# Mutating a minibinder against endoribonuclease L-PSP

The target was endoribonuclease L-PSP from Pseudomonadota.

Target sequence: MRGQVGTDFEGNLVGLGDPQAQTEQAMKNVKQLLEEAGSDLSHIVKTTTYIIDPRYREPVYQEVGKWLKGVFPISTGLVISGLAQPQWLMEIDVIAVIPDGYVK

Starting binder sequence: SIILVAAGGNNESLINAFYELAGGEEELGELAMLAIAGMVNRLSPEDRERIVSSGEFDRLMEEARRIRTEEEFRRVMQEIMELIERVQ

The two are predicted to dock like this:
């Protein structure tokens, strides 16, 4: 599955030039995809957050933290030189558990 | 990307799910850390906060990171299960 960036499900970027707004949309995407799979945000066990500028760390991590309040995943953050589109300022990958059964 | 790991409704099935993902013993440390996170996330918010604020979560994560053998994996998994039982 691909990492989540600040595009809505029609592929439109939400928050041009705005790392907090892009992160909010990315977390909405994570939440929806997990719920569609029978999971939810509380079952996230690992996050990997990529930002393209260290100045984005605070707004990005603060926004992720709002969504994951009370959840304690293993967390890794990286500053990289860029993402696949120049307007994407952040990306988040997650590992989550589906709690209602063993599936391969 | 979003990676999904299916597990049953109990801690042992969750441990087995992550254990089965290991390609070799060098992966057991990270898989144990993920299993610990998954088991703690199943607790009530109060019990989660208790384990985290006590420092036990961080201690067990450090132990898990050092796992090199299947026996060490089982020992750490037993430790977190006992801790969860005490908190509940």
């Amino acid at each position: 599955m691909r990492g989540q960036v600040g595009t809505d499900f029609e592929g439109n970027l939400v928050g041009l030039g705005d790392p907090q707004a892009q992160t909010e949309q990315a977390m909405k995407n994570v939440k929806q995809l997990l719920e569609e799979a029978g999971s939810d945000l509380s079952h996230i066990v690992k996050t990997t957050t990529y930002i393209i500028d260290p100045r984005y760390r605070e707004p990005v991590y603060q926004e992720v933290g709002k969504w994951l309040k009370g959840v304690f995943p293993i967390s890794t953050g990286l500053v990289i030189s860029g993402l696949a589109q120049p307007q994407w300022l952040m990306e988040i990958d997650v590992i989550a558990v589906i709690p209602d059964g063993y599936v391969k | 990307s979003i990676i999904l790991v299916a597990a049953g409704g109990n801690n042992e099935s969750l441990i087995n799910a992550f254990y089965e993902l290991a390609g070799g013993e060098e992966e057991l440390g990270e898989l144990a850390m993920l299993a610990i996170a998954g088991m703690v996330n199943r607790l009530s918010p109060e019990d989660r906060e208790r384990i985290v604020s006590s420092g036990e979560f961080d201690r067990l994560m450090e132990e898990a990171r050092r796992i090199r053998t299947e026996e060490e994996f089982r020992r750490v998994m037993q430790e977190i299960m006992e801790l969860i039982e005490r908190v509940q």

All structures and outcomes here were predicted by computation, and none was measured in an experiment.

## V to W at position 5, A to L at position 17

V5, on the binder's strand, made backbone hydrogen bonds with target A96 and I98. A17, in helix 1, had no stable contact. With these mutations, the modelled complex seemed far more loosely bound than the starting one. No reliable pose emerged. Tryptophan may have been too bulky for the paired strands, though L17 could also have contributed.

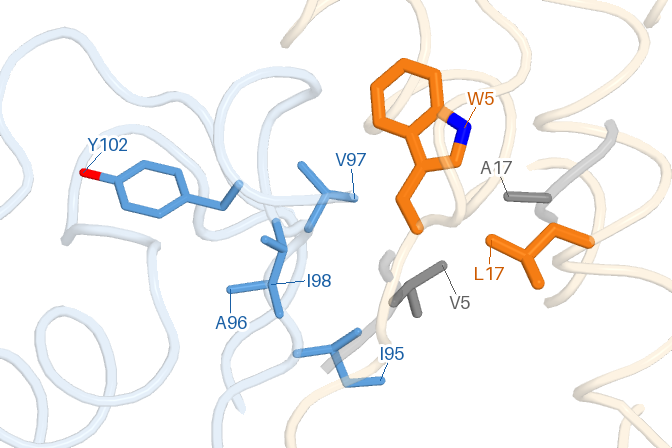
V to W at position 5 and A to L at position 17, with old side chains gray, new ones orange and target I95, A96, V97, I98 and Y102 blue. These views use one predicted model apiece and draw its polar contacts as dashes; a bond that most other predictions lack is treated as absent in the text.

## I to V at position 15, L to M at position 34

I15, in helix 1, made no lasting contact, while L34, in helix 2, rested against target V45, K46 and I74. This mutant's predicted affinity was higher than the starting design's, and both mutations were carried forward.

M34 kept leucine's partners and also reached target I95, whereas V15 stayed out of contact. Binder F18 gained packing against target V45, and binder E30 against target K46. Methionine's longer, flexible chain plausibly fitted this hydrophobic patch better, although it was not tested alone.

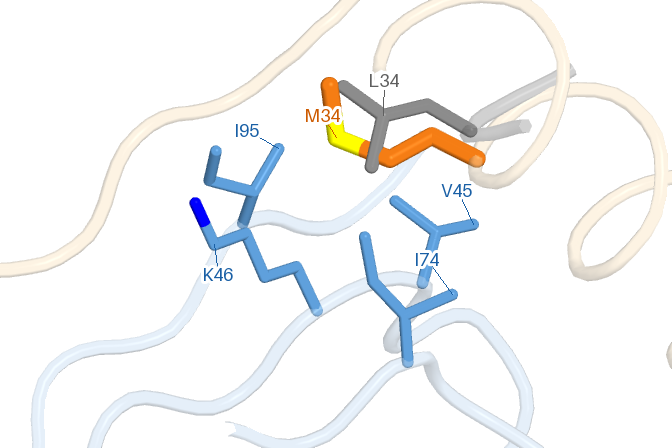
L to M at position 34, with target V45, K46, I74 and I95.

## F to N at position 18, V to I at position 52

F18, in helix 1, covered target V45 and V97, and V52, in helix 3, touched target F72. The pair was a large predicted loss for binding against the best design so far. The binder could not be placed with confidence. A small polar amide was probably a poor substitute for a ring lying on two valines.

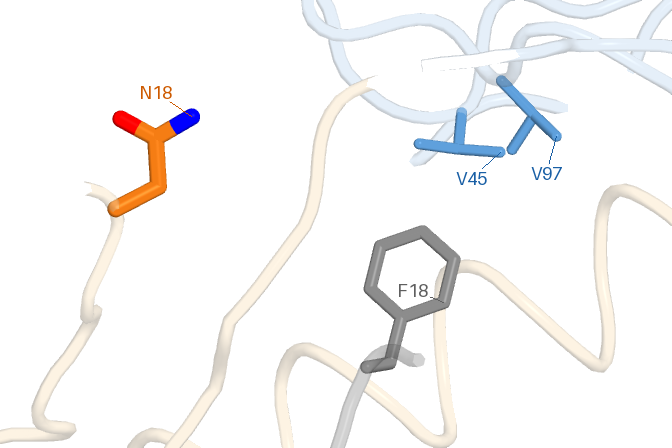
F to N at position 18, laid onto the earlier design's pose, with target V45 and V97.

## A to V at position 6, F to V at position 18

Strand residue A6 touched target Y102, and F18 lay on target V45 and V97. The takeaway was that predicted binding deteriorated sharply. V6 met target I98 instead, and V18 had no consistent contact. Valine is hydrophobic but was apparently too short at position 18, and the mutation at position 6 may have added to the cost.

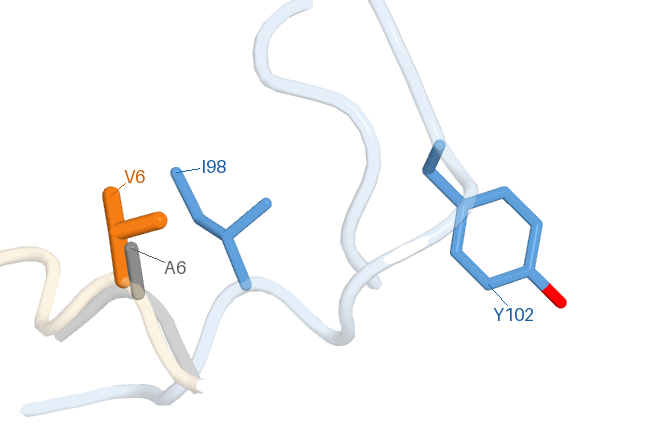
A to V at position 6, with target I98 and Y102.

## E to R at position 30, N to S at position 41

In helix 2, E30 lay against target K46 and I74 and formed a salt bridge with the lysine. N41 hydrogen-bonded to the backbone of target I44 and F72. With both replaced, the modelled complex seemed much more loosely bound. Its pose was too uncertain to read, but arginine might have repelled target K46, and serine might have fallen short of asparagine's partners.

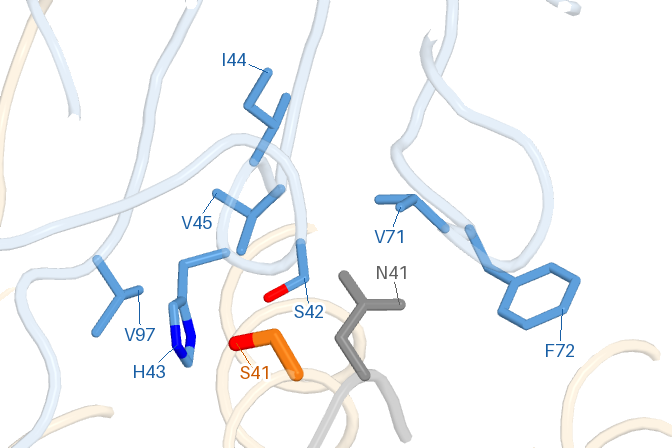
N to S at position 41, with target S42, H43, I44 and F72.

## V to A at position 5, R to K at position 48

V5 paired through its backbone with target A96 and I98. R48, in helix 3, hydrogen-bonded to the backbone of target G70 and leaned on target F72. Predicted affinity was lower than for the best design so far. Both new residues kept those interactions, and binder S1 gained contact with target M1, so the contacts did not explain the drop.

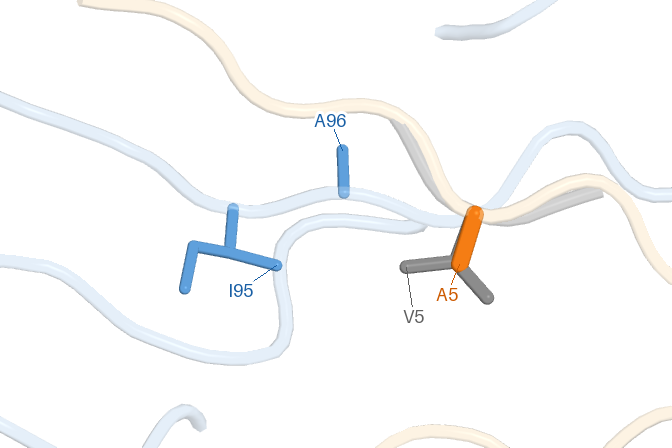
V to A at position 5, with target I95 and A96.

## G to A at position 9, E to N at position 30

Loop residue G9 had no regular partner, while E30 touched target I74 and formed the salt bridge with target K46. The mutations were a computed loss for binding. A9 remained out of contact, and N30 only grazed target I74. Losing the charge pair was the likely cause, though an effect of alanine on the loop could not be excluded.

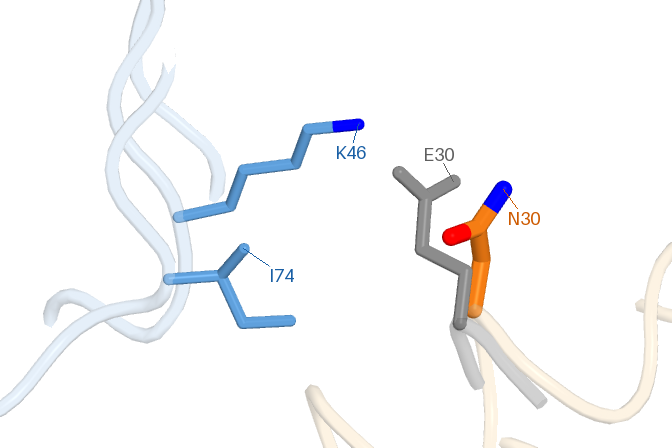
E to N at position 30, with target K46 and I74.

## S to H at position 1, I to P at position 3

The backbone of S1 hydrogen-bonded to target D93 and V94. Strand residue I3 paired with target V94 and A96 and packed against target I95. The upshot was that predicted binding deteriorated. Those hydrogen bonds disappeared, leaving H1 brushing target M1 and R2, and P3 brushing target M1 and A96. Proline has no backbone NH to donate, so it probably broke the strand pairing.

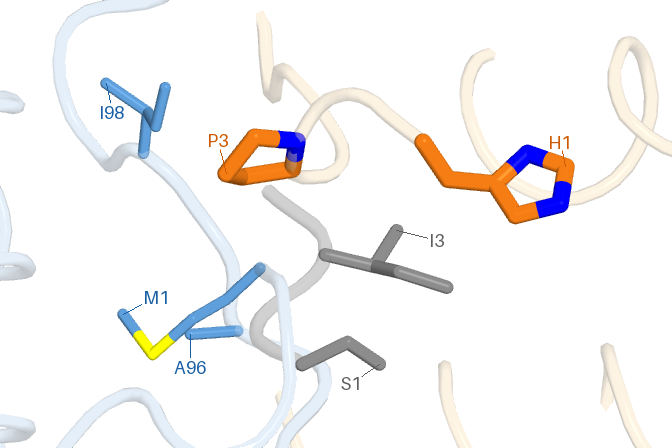
S to H at position 1 and I to P at position 3, with the old binder laid onto the new pose beside target M1, A96 and I98.

## A to W at position 6, M to F at position 34

A6 touched target Y102, and M34 sat among target V45, K46, I74 and I95. With the two aromatics, the predicted complex seemed far more loosely bound. W6 contacted target I98 and V103, and F34 kept methionine's partners. However, binder L4, F18 and E30 lost packing against target A96, V45 and K46, respectively. The added bulk may have pushed them out of place.

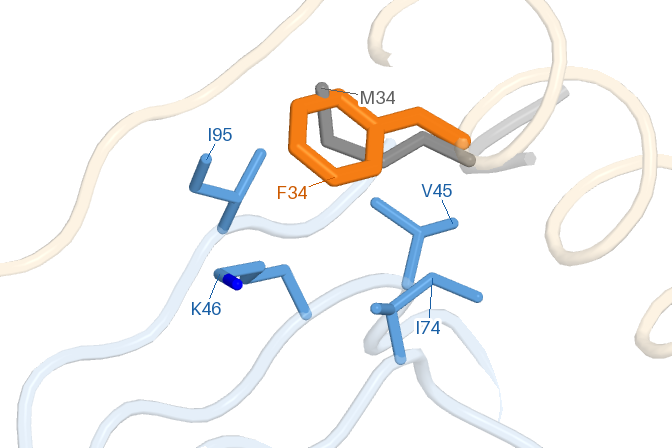
M to F at position 34, with target V45, K46, I74 and I95.

## S to H at position 1, G to A at position 38

S1 used its backbone to bond with target D93 and V94, and G38, in helix 2, skimmed target V45. This mutant's computed affinity was far below that of the best design so far.

H1 kept the backbone bonds and added packing and a hydrogen bond with target D93. A38 lightly touched target V45 and V97, and binder N41 gained target V71. These contacts offered no explanation, although space at position 38 may have been tight.

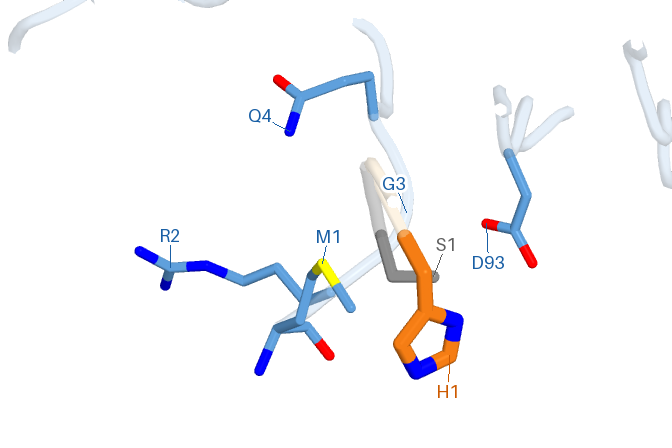
S to H at position 1, with target M1, R2, G3, Q4 and D93.

## A to E at position 6, A to V at position 7

On the strand, A6 met target Y102, while A7 only skirted target V97 through D100. The combination was a predicted loss for binding. V7 gained packing with target V97 and a backbone hydrogen bond with target I98, but E6 merely grazed that isoleucine. Placing a charge beside a hydrophobic residue may have outweighed anything valine offered.

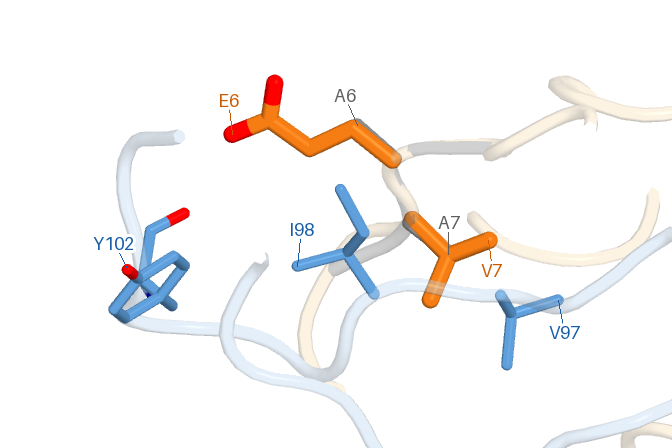
A to E at position 6 and A to V at position 7, with target V97, I98 and Y102.

## V to I at position 5, A to P at position 6

V5 was backbone-paired with target A96 and I98, and A6 rested on target Y102. The takeaway was that predicted binding improved, making this the best design so far.

I5 preserved the pairing and added packing against target I95. P6 only brushed target I98, G101 and Y102, and binder L4 lost target A96. Isoleucine's extra carbon may have filled space, and proline may have stiffened the strand. Unlike position 3, position 6 had no backbone hydrogen bond with the target for proline to break.

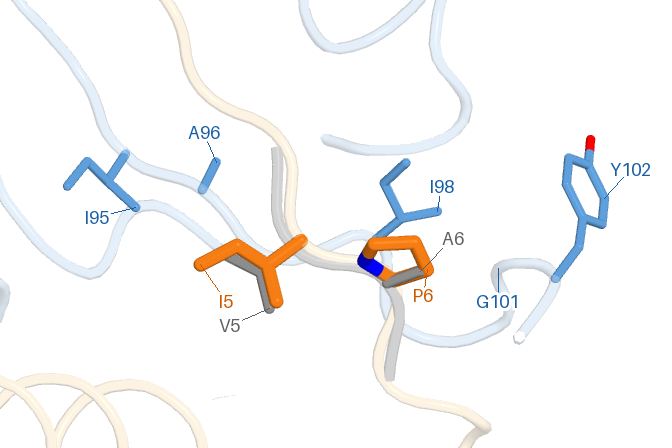
V to I at position 5 and A to P at position 6, with target I95, A96, I98, G101 and Y102.

## G to M at position 9, N to L at position 41

G9 now lightly touched target P99 and D100. N41 hydrogen-bonded to the backbone of target S42 and I44 and packed against the serine. With these mutations, the modelled complex seemed much more loosely bound.

M9 found no stable partner, and L41 shifted to packing and a backbone hydrogen bond with target H43. Among other rearrangements, binder A7 lost its hydrogen bond with target I98, and binder F18 lost target V97. Leucine's side chain cannot hydrogen-bond, which may have let the interface slip.

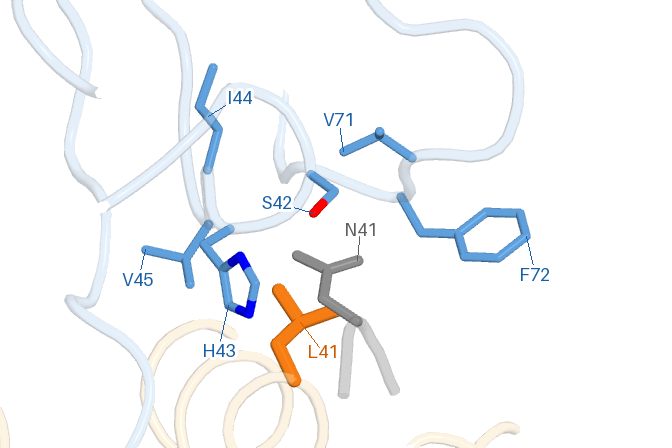
N to L at position 41, with target S42, H43, I44 and F72.

## E to K at position 30, A to F at position 37

E30 held the salt bridge with target K46 and touched target I74, while A37, further along helix 2, sat against target V45. The pair was a large computed loss for binding. No trustworthy pose remained. Repulsion between the lysines, crowding by the phenyl ring, or both could have been responsible.

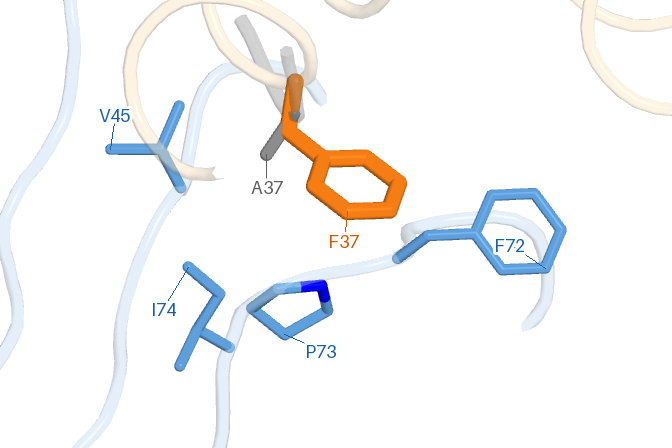
A to F at position 37, with target V45, F72, P73 and I74.

## F to M at position 18, V to L at position 52

F18 covered target V45 and V97, and V52 met target F72. The upshot was that modelled binding deteriorated. M18 scarcely reached the valines, while L52 retained target F72. Binder L14 gained target V97, but binder F57 lost target F72, and binder E30 and M61 lost target I74. Methionine probably lacked the ring's broad surface, and leucine may have disturbed its neighbours.

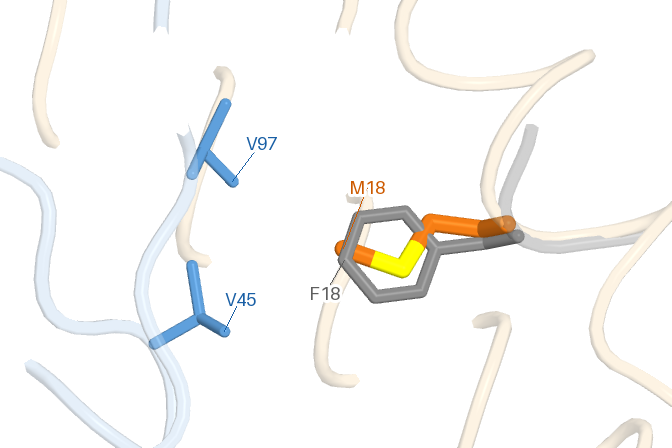
F to M at position 18, with target V45 and V97.

## A to T at position 7, L to H at position 83

A7 made a backbone hydrogen bond with target I98, and L83, in helix 5, had no persistent contact. With these mutations, the predicted complex seemed more tightly bound, and both were kept.

T7 retained that bond, added a backbone bond with target D100 and packed against target V97. H83 stayed out of contact. Threonine's beta-branched side chain suits strands, and valine here had also reached target V97, so T7 was the likelier contributor, though it was not isolated.

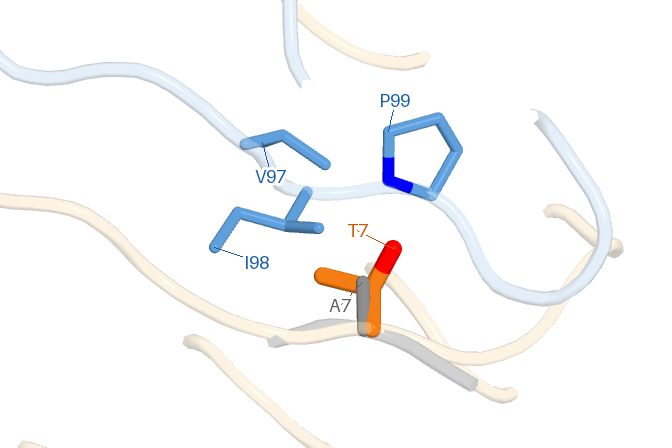
A to T at position 7, with target V97, I98 and P99.

## I to R at position 3, V to A at position 52

I3 paired with target V94 and A96 and lay on target I95, while V52 touched target F72. Predicted affinity was lower than for the best design so far. R3 kept isoleucine's contacts, but A52 lost its hold. Binder F57 and M61 also came away from target F72 and I74, respectively, suggesting that valine had supported this whole cluster.

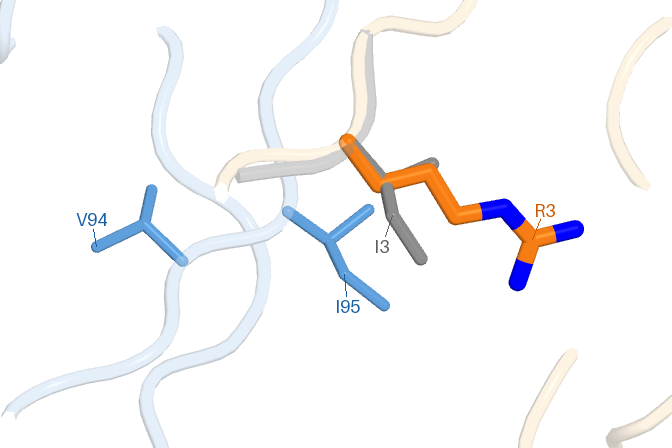
I to R at position 3, with target V94 and I95.

## P to F at position 6, M to I at position 33

P6 just grazed target I98, and M33, in helix 2, rested on target I74. The mutations were a large predicted loss for binding. F6 spread across target I98, G101, Y102 and V103, and I33 still met target I74, so the contacts did not account for it. Losing proline's rigidity or putting a beta-branched residue in the helix may have mattered.

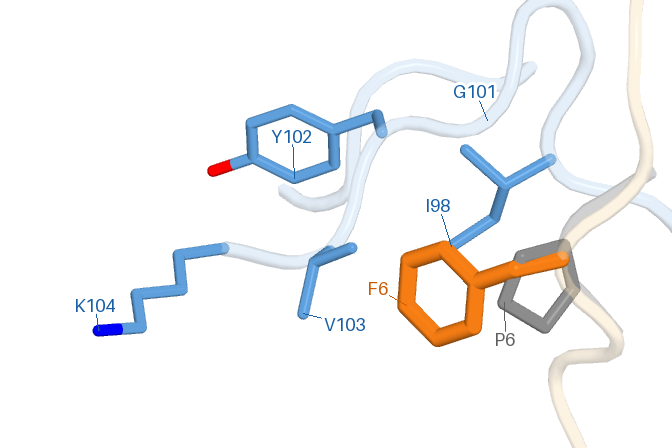
P to F at position 6, with target I98, G101, Y102, V103 and K104.

## The final design and what the target wanted

The best design overall carried I5, P6, T7, V15, M34 and H83. It had a confidently modelled interface and was predicted to bind far better than the start.

Final binder sequence: SIILIPTGGNNESLVNAFYELAGGEEELGELAMMAIAGMVNRLSPEDRERIVSSGEFDRLMEEARRIRTEEEFRRVMQEIMEHIERVQ

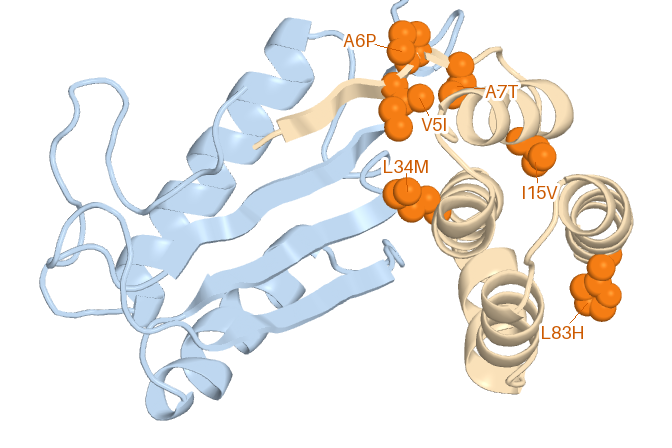
The final complex, with the target pale blue, the binder pale orange and side chains that differ from the start as orange spheres.

The predictions favored a binder strand paired along target V94 to D100, with backbone hydrogen bonds from binder positions 1, 3, 5 and 7. Isoleucines at positions 3 and 5 covered target I95, and threonine at position 7 reached target V97. Proline suited position 6, outside those bonds.

On the helices, they favored aromatic F18 over target V45 and V97, flexible M34 reaching target I95, and small residues at positions 37 and 38. Binder R48, V52 and F57 surrounded target F72, while binder M33 and M61 covered target I74. The favored polar anchors were an acid at position 30 facing target K46 and asparagine at position 41 bonding to the target's backbone.

Predicted binding fell in mutants with histidine at position 1, proline at position 3, aromatics at positions 5, 6, 34 or 37, or any tested replacement of binder F18, E30, N41 or V52. Because the mutations came in pairs, each of these preferences remained an inference.